A binder for this site on a serine hydrolase domain-containing protein from Aspergillaceae faces a mixed chemical problem. The surface combines strand backbone, which offers hydrogen bonds, with nonpolar side chains that need shielding from water and arginines in the bordering loops. All structures and effects described here come from comparing computed models, and none has been measured.

Target sequence: MNPDWSNSPLHLPRILCLHGGGSNATIFRFQCRVLRAHLRSVFRLCFVEAPFESQPGPDVTLVYRDYGPFRRWICWEDQHSRCPPADAVRTIETAIQAAIDEDNSKGATGDFVGVLGFSQGARLAASLLYRQQLQAEGGGKSGPLQTSFRFGVLLAGRGPLNLAYDF

Starting minibinder: DDDDDDDDTFSIRIVRNPNNDPDAEDSFLAFIRRLAEALASDDEDDDDDRPYSIRANDNEFTITFGPYSFS

Predicted complex (target, then binder):
């Protein structure tokens, strides 16, 4: 049982949290309950719902199958045949911005200093850090999602993390 | 499947943005400190149920767990 009596202070710096494929924000928030407890006085965690439908992933099928709907960041080949990569990126960035806007509407004011992701979400987190670096070095126009993350937390599943250097 | 020889390991990589303001390092270190506290606070078995290794440099801190034994 993990009661949610830890109201994260609205002024704390924030970490954007990205669930794995075939999961969702509610599941990931629960999976992180121990980490959330240790961070609650230092960081406010913001859990984002991925925009694309998914079947449940292998990590959620046994315990969480009744906690759908399940979501995914990377479009499947069948579903993605009508969604060019740029549109998929825009949809993902829109979902992230919507989660940020919702948390801001609750009165949260801390900067988003970190991004944290599990498995497919770790690939997205790495991609966001990479894009942020490119935007800063290019000196040009920021993309539709502006970020100033200071660090990323990449939670790989089995085996070495297969980083998404080219999303 | 057999080509993935490391299938019993799990890693956490914490990477600092190398192009950001050096002042942002406080947030990076604050997260690492709290993660270390979380790892140290497993109260049932203080020292033997989660063997792990740590690698660190100026921009990265990596914890690797496993391999796990399954009987």
């Amino acid at each position: 049982m993990n009661p949610d009596w830890s109201n994260s202070p609205l002024h704390l710096p924030r970490i954007l949290c990205l669930h794995g494929g075939g999961s969702n924000a509610t599941i990931f928030r629960f999976q992180c309950r121990v980490l959330r407890a240790h961070l609650r006085s230092v960081f406010r965690l913001c859990f984002v719902e991925a925009p694309f439908e998914s079947q449940p992933g292998p990590d959620v099928t046994l315990v969480y199958r009744d906690y759908g709907p399940f979501r995914r960041w990377i479009c499947w080949e069948d579903q993605h045949s009508r969604c060019p990569p740029a549109d998929a990126v825009r949809t993902i960035e829109t979902a992230i911005q919507a989660a940020i806007d919702e948390d801001n509407s609750k009165g949260a004011t801390g900067d988003f200093v970190g991004v944290l992701g599990f498995s497919q979400g770790a690939r997205l987190a790495a991609s966001l850090l990479y894009r942020q670096q490119l935007q800063a070095e290019g000196g040009g126009k920021s993309g539709p999602l502006q970020t100033s993350f200071r660090f990323g937390v990449l939670l790989a599943g089995r085996g070495p993390l297969n980083l998404a250097y080219d999303f | 499947d057999d080509d993935d020889d490391d299938d019993d390991t799990f890693s956490i990589r914490i990477v600092r943005n190398p192009n950001n303001d050096p002042d942002a390092e406080d947030s990076f270190l604050a997260f690492i400190r709290r993660l270390a506290e979380a790892l140290a606070s497993d109260d049932e078995d203080d020292d033997d149920d989660r063997p792990y290794s740590i690698r660190a440099n100026d921009n990265e801190f990596t914890i690797t767990f496993g391999p796990y034994s399954f009987s």

In the starting model, binder residues 10 to 15 form a strand that pairs with target Gly152, Leu154 and Ala156. A loop then passes target Arg150, and a helix lays binder Phe31 against target Ile15, Leu39, Phe43, Phe151 and Val153. All mutations are in the binder.

## Step 1: Asp5Asn

Asp5Asn is predicted to be tolerated, and the starting design remains the running best. Neither side chain holds a steady target contact from this position in the acidic N-terminal tail, so the charge appears dispensable.

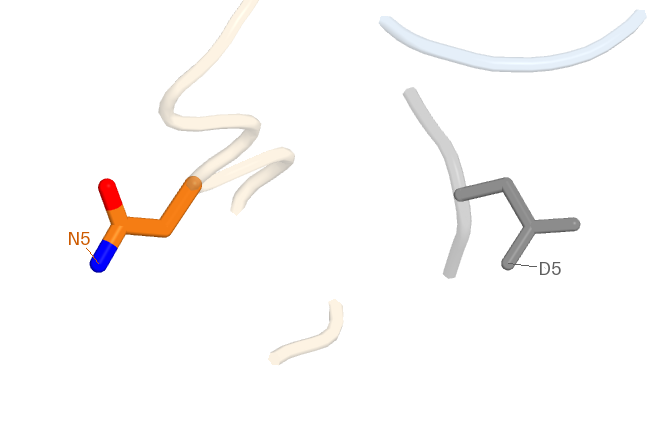
Asp5Asn, with the old binder laid onto the new pose and no target residue close enough to draw; close-ups show old side chains gray, new ones orange and target residues blue. Throughout, dashed lines are the polar contacts of just the one model drawn; the description keeps to bonds found in a majority of the models.

## Step 2: Asp7Tyr

Asp7Tyr scores level with the running best and is not kept. The aspartate forms a salt bridge and a backbone hydrogen bond with target Arg158, while tyrosine makes no lasting contact. This pairing probably adds little, as is common for exposed charges.

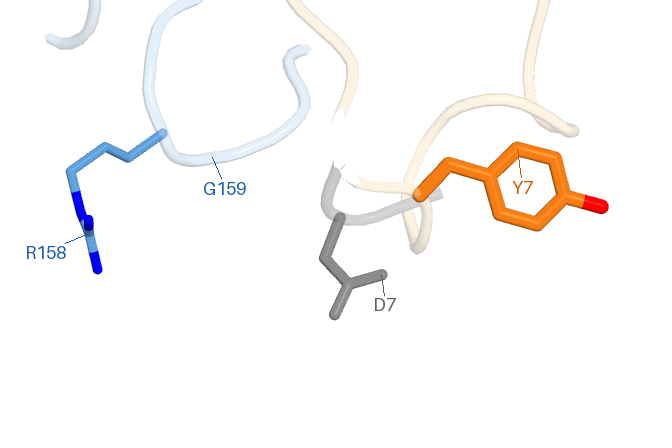
Asp7Tyr with target Arg158 and Gly159.

## Step 3: Ile14Val, Ala24Pro, Ser27Asp

Together, Ile14Val, Ala24Pro and Ser27Asp are strongly disfavored by the calculation and are discarded. The variant cannot be placed reliably on the target. Previously, binder Ile14 rests against target Val153, loop residue Ala24 against Arg150, and helix residue Ser27 against Val113 and Phe151. A shorter strand side chain, a stiffer loop or a new charge could each interfere, and this step does not separate them.

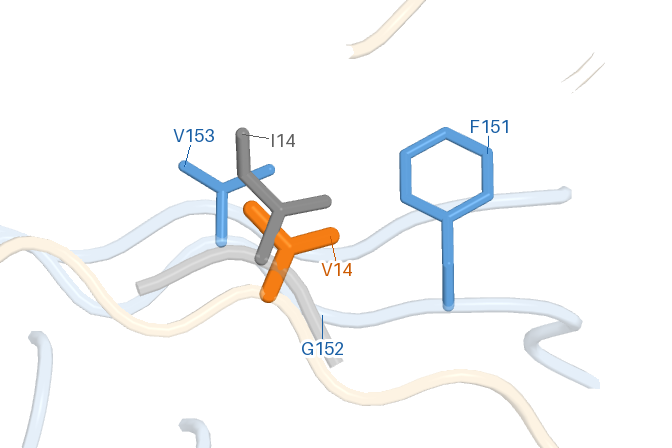
Ile14Val with target Phe151, Gly152 and Val153.

## Step 4: Asp6Leu

The predicted effect of Asp6Leu is neutral, so the running best stands. Like aspartate, leucine finds no stable partner from the tail, which suggests that no nonpolar surface is within easy reach.

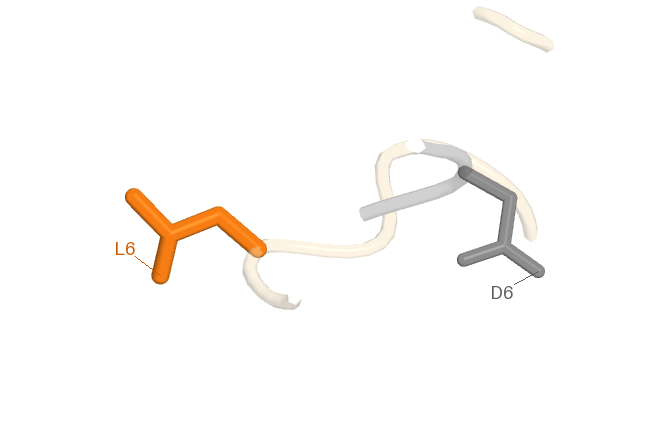
Asp6Leu, with the old binder laid onto the new pose and no target residue close enough to draw.

## Step 5: Arg13Glu

Arg13Glu is predicted to be severely damaging and is dropped. Binder Arg13 pairs backbone to backbone with target Leu154, whereas the glutamate variant has no dependable binding mode. Glutamate has the same backbone groups, so that bond alone does not explain the result. The arginine's length or positive charge may help to seat the strand.

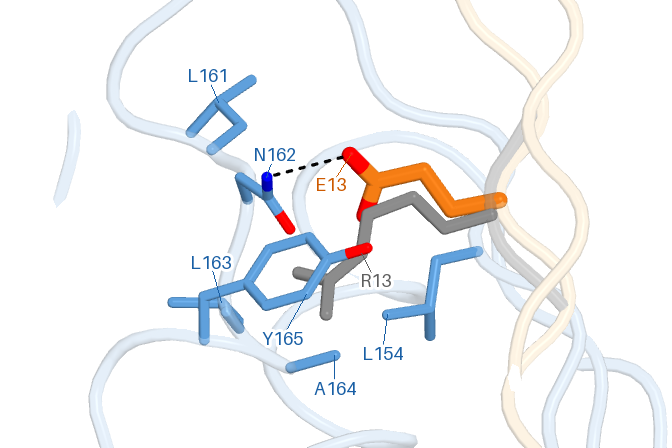
Arg13Glu with target Leu154 and residues Leu161 to Tyr165.

## Step 6: Asn17Ala

Asn17Ala is favored by the calculation and becomes the running best. At the start of the binder loop, asparagine hydrogen-bonds to the backbone of target Phe149. Alanine gives this up but keeps the backbone pairing and close contact with target Arg150. Neighboring Pro18 now meets target Gln133, while binder Ser41 loses its hydrogen bond to target His38. The smaller side chain may let the loop settle better, outweighing the lost bonds.

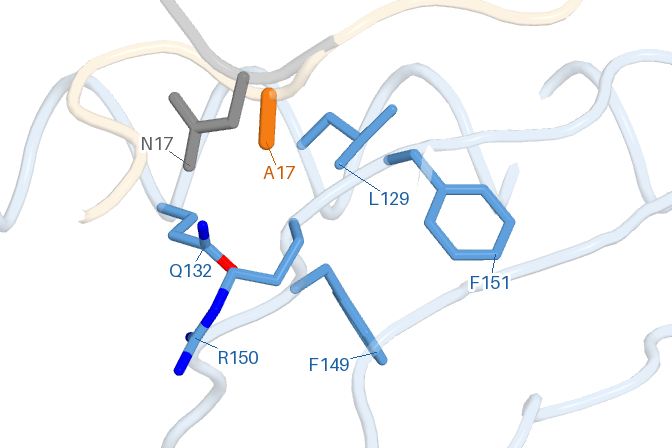
Asn17Ala with target Leu129, Gln132, Phe149, Arg150 and Phe151.

## Step 7: Phe70Pro

Phe70Pro makes no appreciable difference to the prediction and is not retained. This position near the C-terminus has no steady target contact with either residue, consistent with its lying outside the interface.

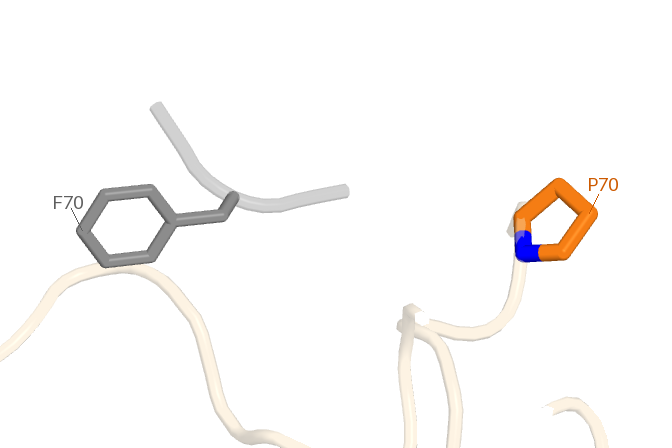
Phe70Pro, with the old binder laid onto the new pose and no target residue close enough to draw.

## Step 8: Val15Ile, Asn20Asp, Ser27Asp

The combination of Val15Ile, Asn20Asp and Ser27Asp is predicted to be tolerated, leaving the running best unchanged. Binder Ile15 keeps the backbone bond to target Gly152 but leans on Leu154 instead of Gly152. Position 20 loses a faint contact with target Arg150. Asp27 retains the serine's contacts with target Phe43, Val113 and Phe151 and adds a salt bridge to Arg150, with no net gain for the set. Aspartate can thus fit here, which points toward the other mutations in step 3, although the background differs.

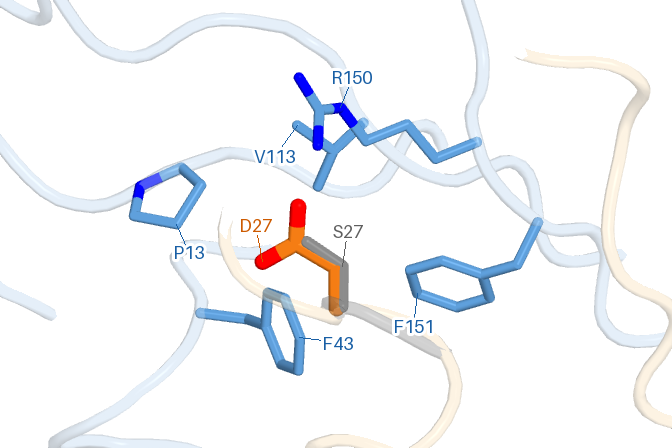
Ser27Asp with target Pro13, Phe43, Val113, Arg150 and Phe151.

## Step 9: Arg16Ala, Ala17Ile, Phe31Leu

With Arg16Ala, Ala17Ile and Phe31Leu, the design scores far below the running best and is set aside. No credible complex emerges. Beforehand, binder Arg16 grazes target Arg150 and Phe151, Ala17 pairs with Arg150, and Phe31 covers the nonpolar patch. Leucine may underfill that patch, branched isoleucine may crowd the loop, or the arginine may be missed; none is tested alone here.

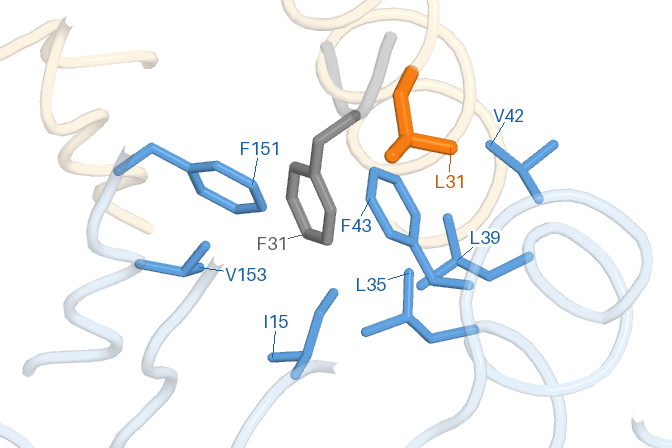
Phe31Leu, laid onto the earlier design's pose, with target Ile15, Leu35, Leu39, Val42, Phe43, Phe151 and Val153.

## Step 10: Asp21Asn, Ala30Arg, Ala38Leu

Jointly, Asp21Asn, Ala30Arg and Ala38Leu are predicted to be advantageous, and all are carried into the new running best. On the helix, Ala38 contacts only target His38, while leucine also reaches Val34 and gains a backbone hydrogen bond to His38. Arg30 brushes target Pro13, Val42 and Phe43, where alanine brushed only Phe43.

In the loop, Asn21 makes a backbone hydrogen bond to target Arg150 that aspartate lacked. Binder Ala17 gains contact with target Phe149, Pro18 bonds to Gln132, and Asn19 bonds to the Ser148 backbone. Fuller nonpolar coverage and a better seated loop are both plausible causes, and no single mutation can be credited.

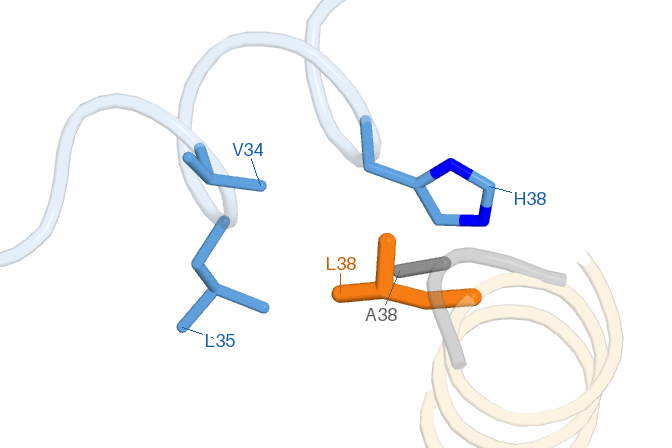
Ala38Leu with target Val34, Leu35 and His38.

## Step 11: Asp7Pro, Asp8Asn, Ser41Glu

The variant carrying Asp7Pro, Asp8Asn and Ser41Glu is expected to bind about as well as the running best and is not adopted. Proline removes the salt bridge to target Arg158, position 8 stays unengaged, and Glu41 in the helix gains only a glancing contact with target His38. These peripheral changes appear to matter little in sum.

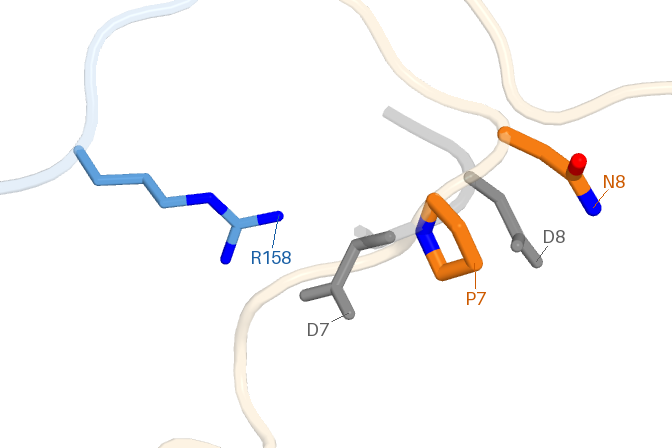
Asp7Pro and Asp8Asn with target Arg158.

## Step 12: Arg13Tyr

Arg13Tyr is expected to give a weaker binder, so arginine stays. Tyrosine preserves the backbone bond to target Leu154 but loses the arginine's additional close contact with that residue, and binder Leu38 loses its hydrogen bond to target His38. Together with the larger penalty for glutamate, this suggests that a long, flexible, positive side chain suits this strand position.

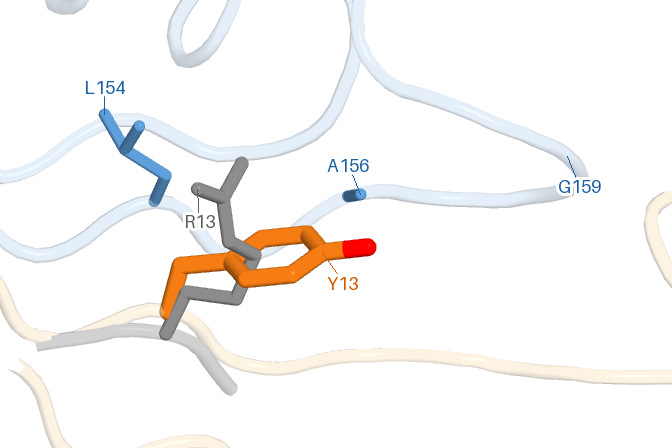
Arg13Tyr with target Leu154, Ala156 and Gly159.

## Step 13: Pro18Ala

Pro18Ala scores on a par with the running best, which is retained. Alanine reproduces both the backbone hydrogen bond to target Gln132 and the contact with Gln133, so the proline ring seems unnecessary for this part of the loop.

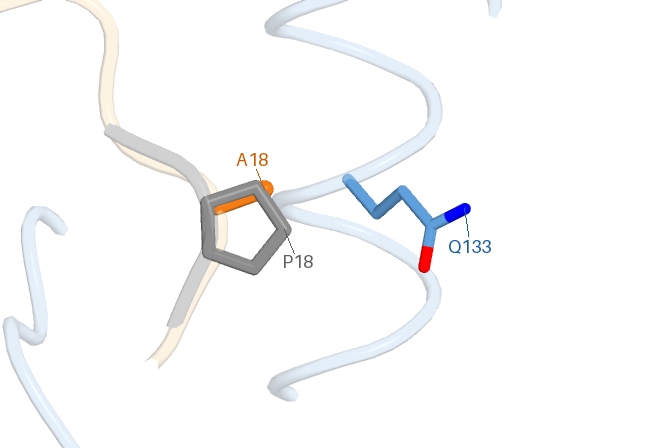
Pro18Ala with target Gln133.

## Step 14: Asp6Ser, Ser27Pro, Phe31His

For Asp6Ser, Ser27Pro and Phe31His together, the predicted effect is strongly negative, and none is kept. The model no longer settles on a trustworthy arrangement. Binder Asp6 only skims target Arg158 and accepted leucine earlier, making it the least likely cause. Ser27 lies against target Val113, Arg150 and Phe151, where proline could distort the helix. Histidine would put a smaller, polar ring into the nonpolar patch that Phe31 fills. Either could account for the loss.

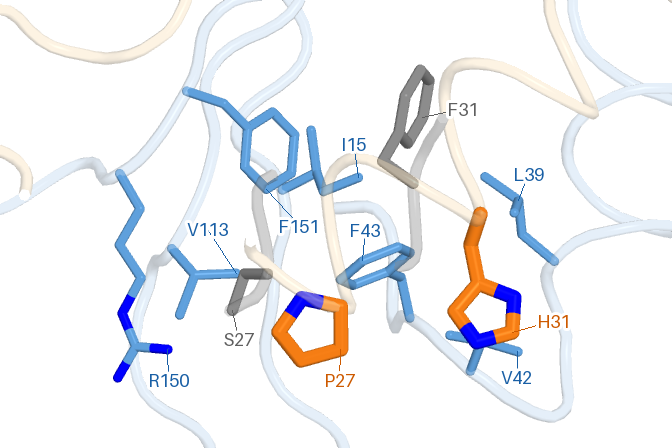
Phe31His and Ser27Pro with target Ile15, Leu39, Val42, Phe43, Val113, Arg150 and Phe151.

## Step 15: Asp7Pro

On its own, Asp7Pro is predicted to be tolerated and does not replace the running best. The contact and salt bridge with target Arg158 disappear without evident cost, in agreement with steps 2 and 11.

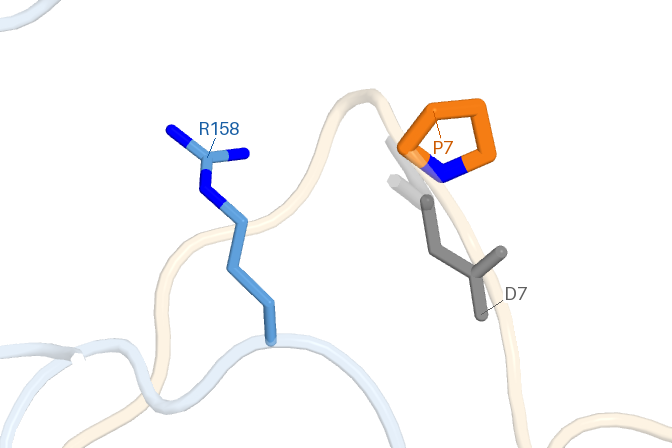
Asp7Pro with target Arg158.

## Step 16: Arg16Lys

Arg16Lys is disfavored by the calculation and is not carried forward. Both side chains, at the end of the binder strand, touch target Arg150 and Phe151 only lightly. With lysine, however, the adjoining loop loses the contact of Ala17 with target Phe149 and the hydrogen bonds of Pro18 to Gln132 and Asn19 to Ser148. Arginine may therefore support the loop's shape in a way that positive charge alone does not.

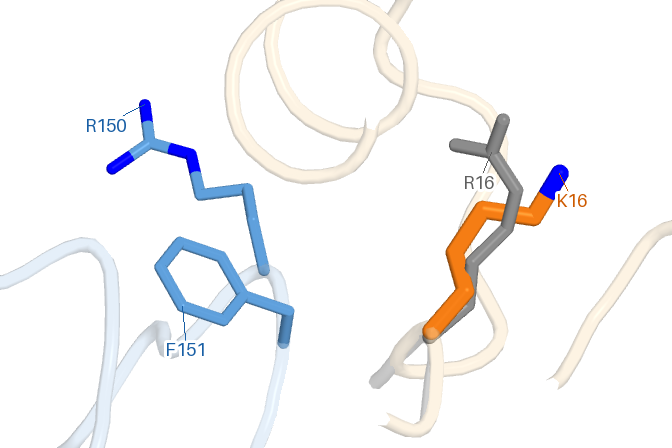
Arg16Lys with target Arg150 and Phe151.

## The resulting design

The best design overall comes from step 10 and carries Asn17Ala, Asp21Asn, Ala30Arg and Ala38Leu. It scores far above the starting design, and its interface is predicted with confidence.

Final sequence: DDDDDDDDTFSIRIVRAPNNNPDAEDSFLRFIRRLAELLASDDEDDDDDRPYSIRANDNEFTITFGPYSFS

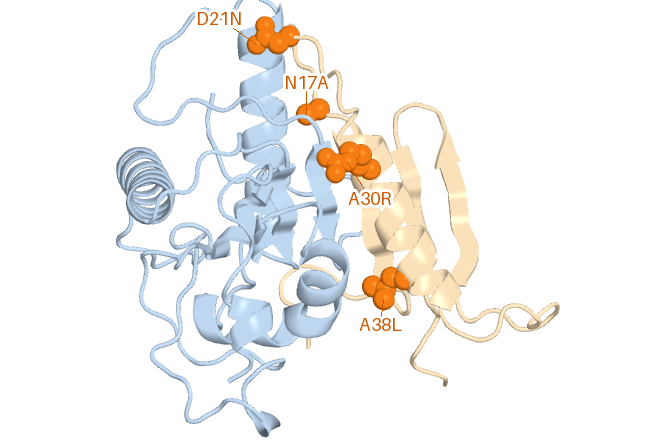
The final complex, with the target pale blue, the binder pale orange and side chains that differ from the start as orange spheres.

## What the target asks of a binder

The predictions favor a strand that pairs through its backbone with target Gly152, Leu154 and Ala156, with nonpolar binder Phe10, Ile12 and Ile14 covering target Leu155 and Val153. Arginine is preferred to glutamate or tyrosine at binder position 13, and to lysine at 16. In the loop, alanine is favored over asparagine at 17, within a stretch that hydrogen-bonds to target Gln132 and Ser148 to Arg150.

On the helix, the favored design keeps aromatic Phe31 in the nonpolar patch, with Phe28 against target Phe151 and Arg34 reaching His38, Leu39 and Val42. Leu38 over target Val34 and His38 is supported only as a set with Asn21 and Arg30.

The calculations argue for caution with smaller or polar residues at 31, a shorter one at 14, bulk at 17 and proline at 24 or 27, although each appears only within a damaging combination. Changes to the acidic tail, including loss of its salt bridge to target Arg158, are predicted to make little difference.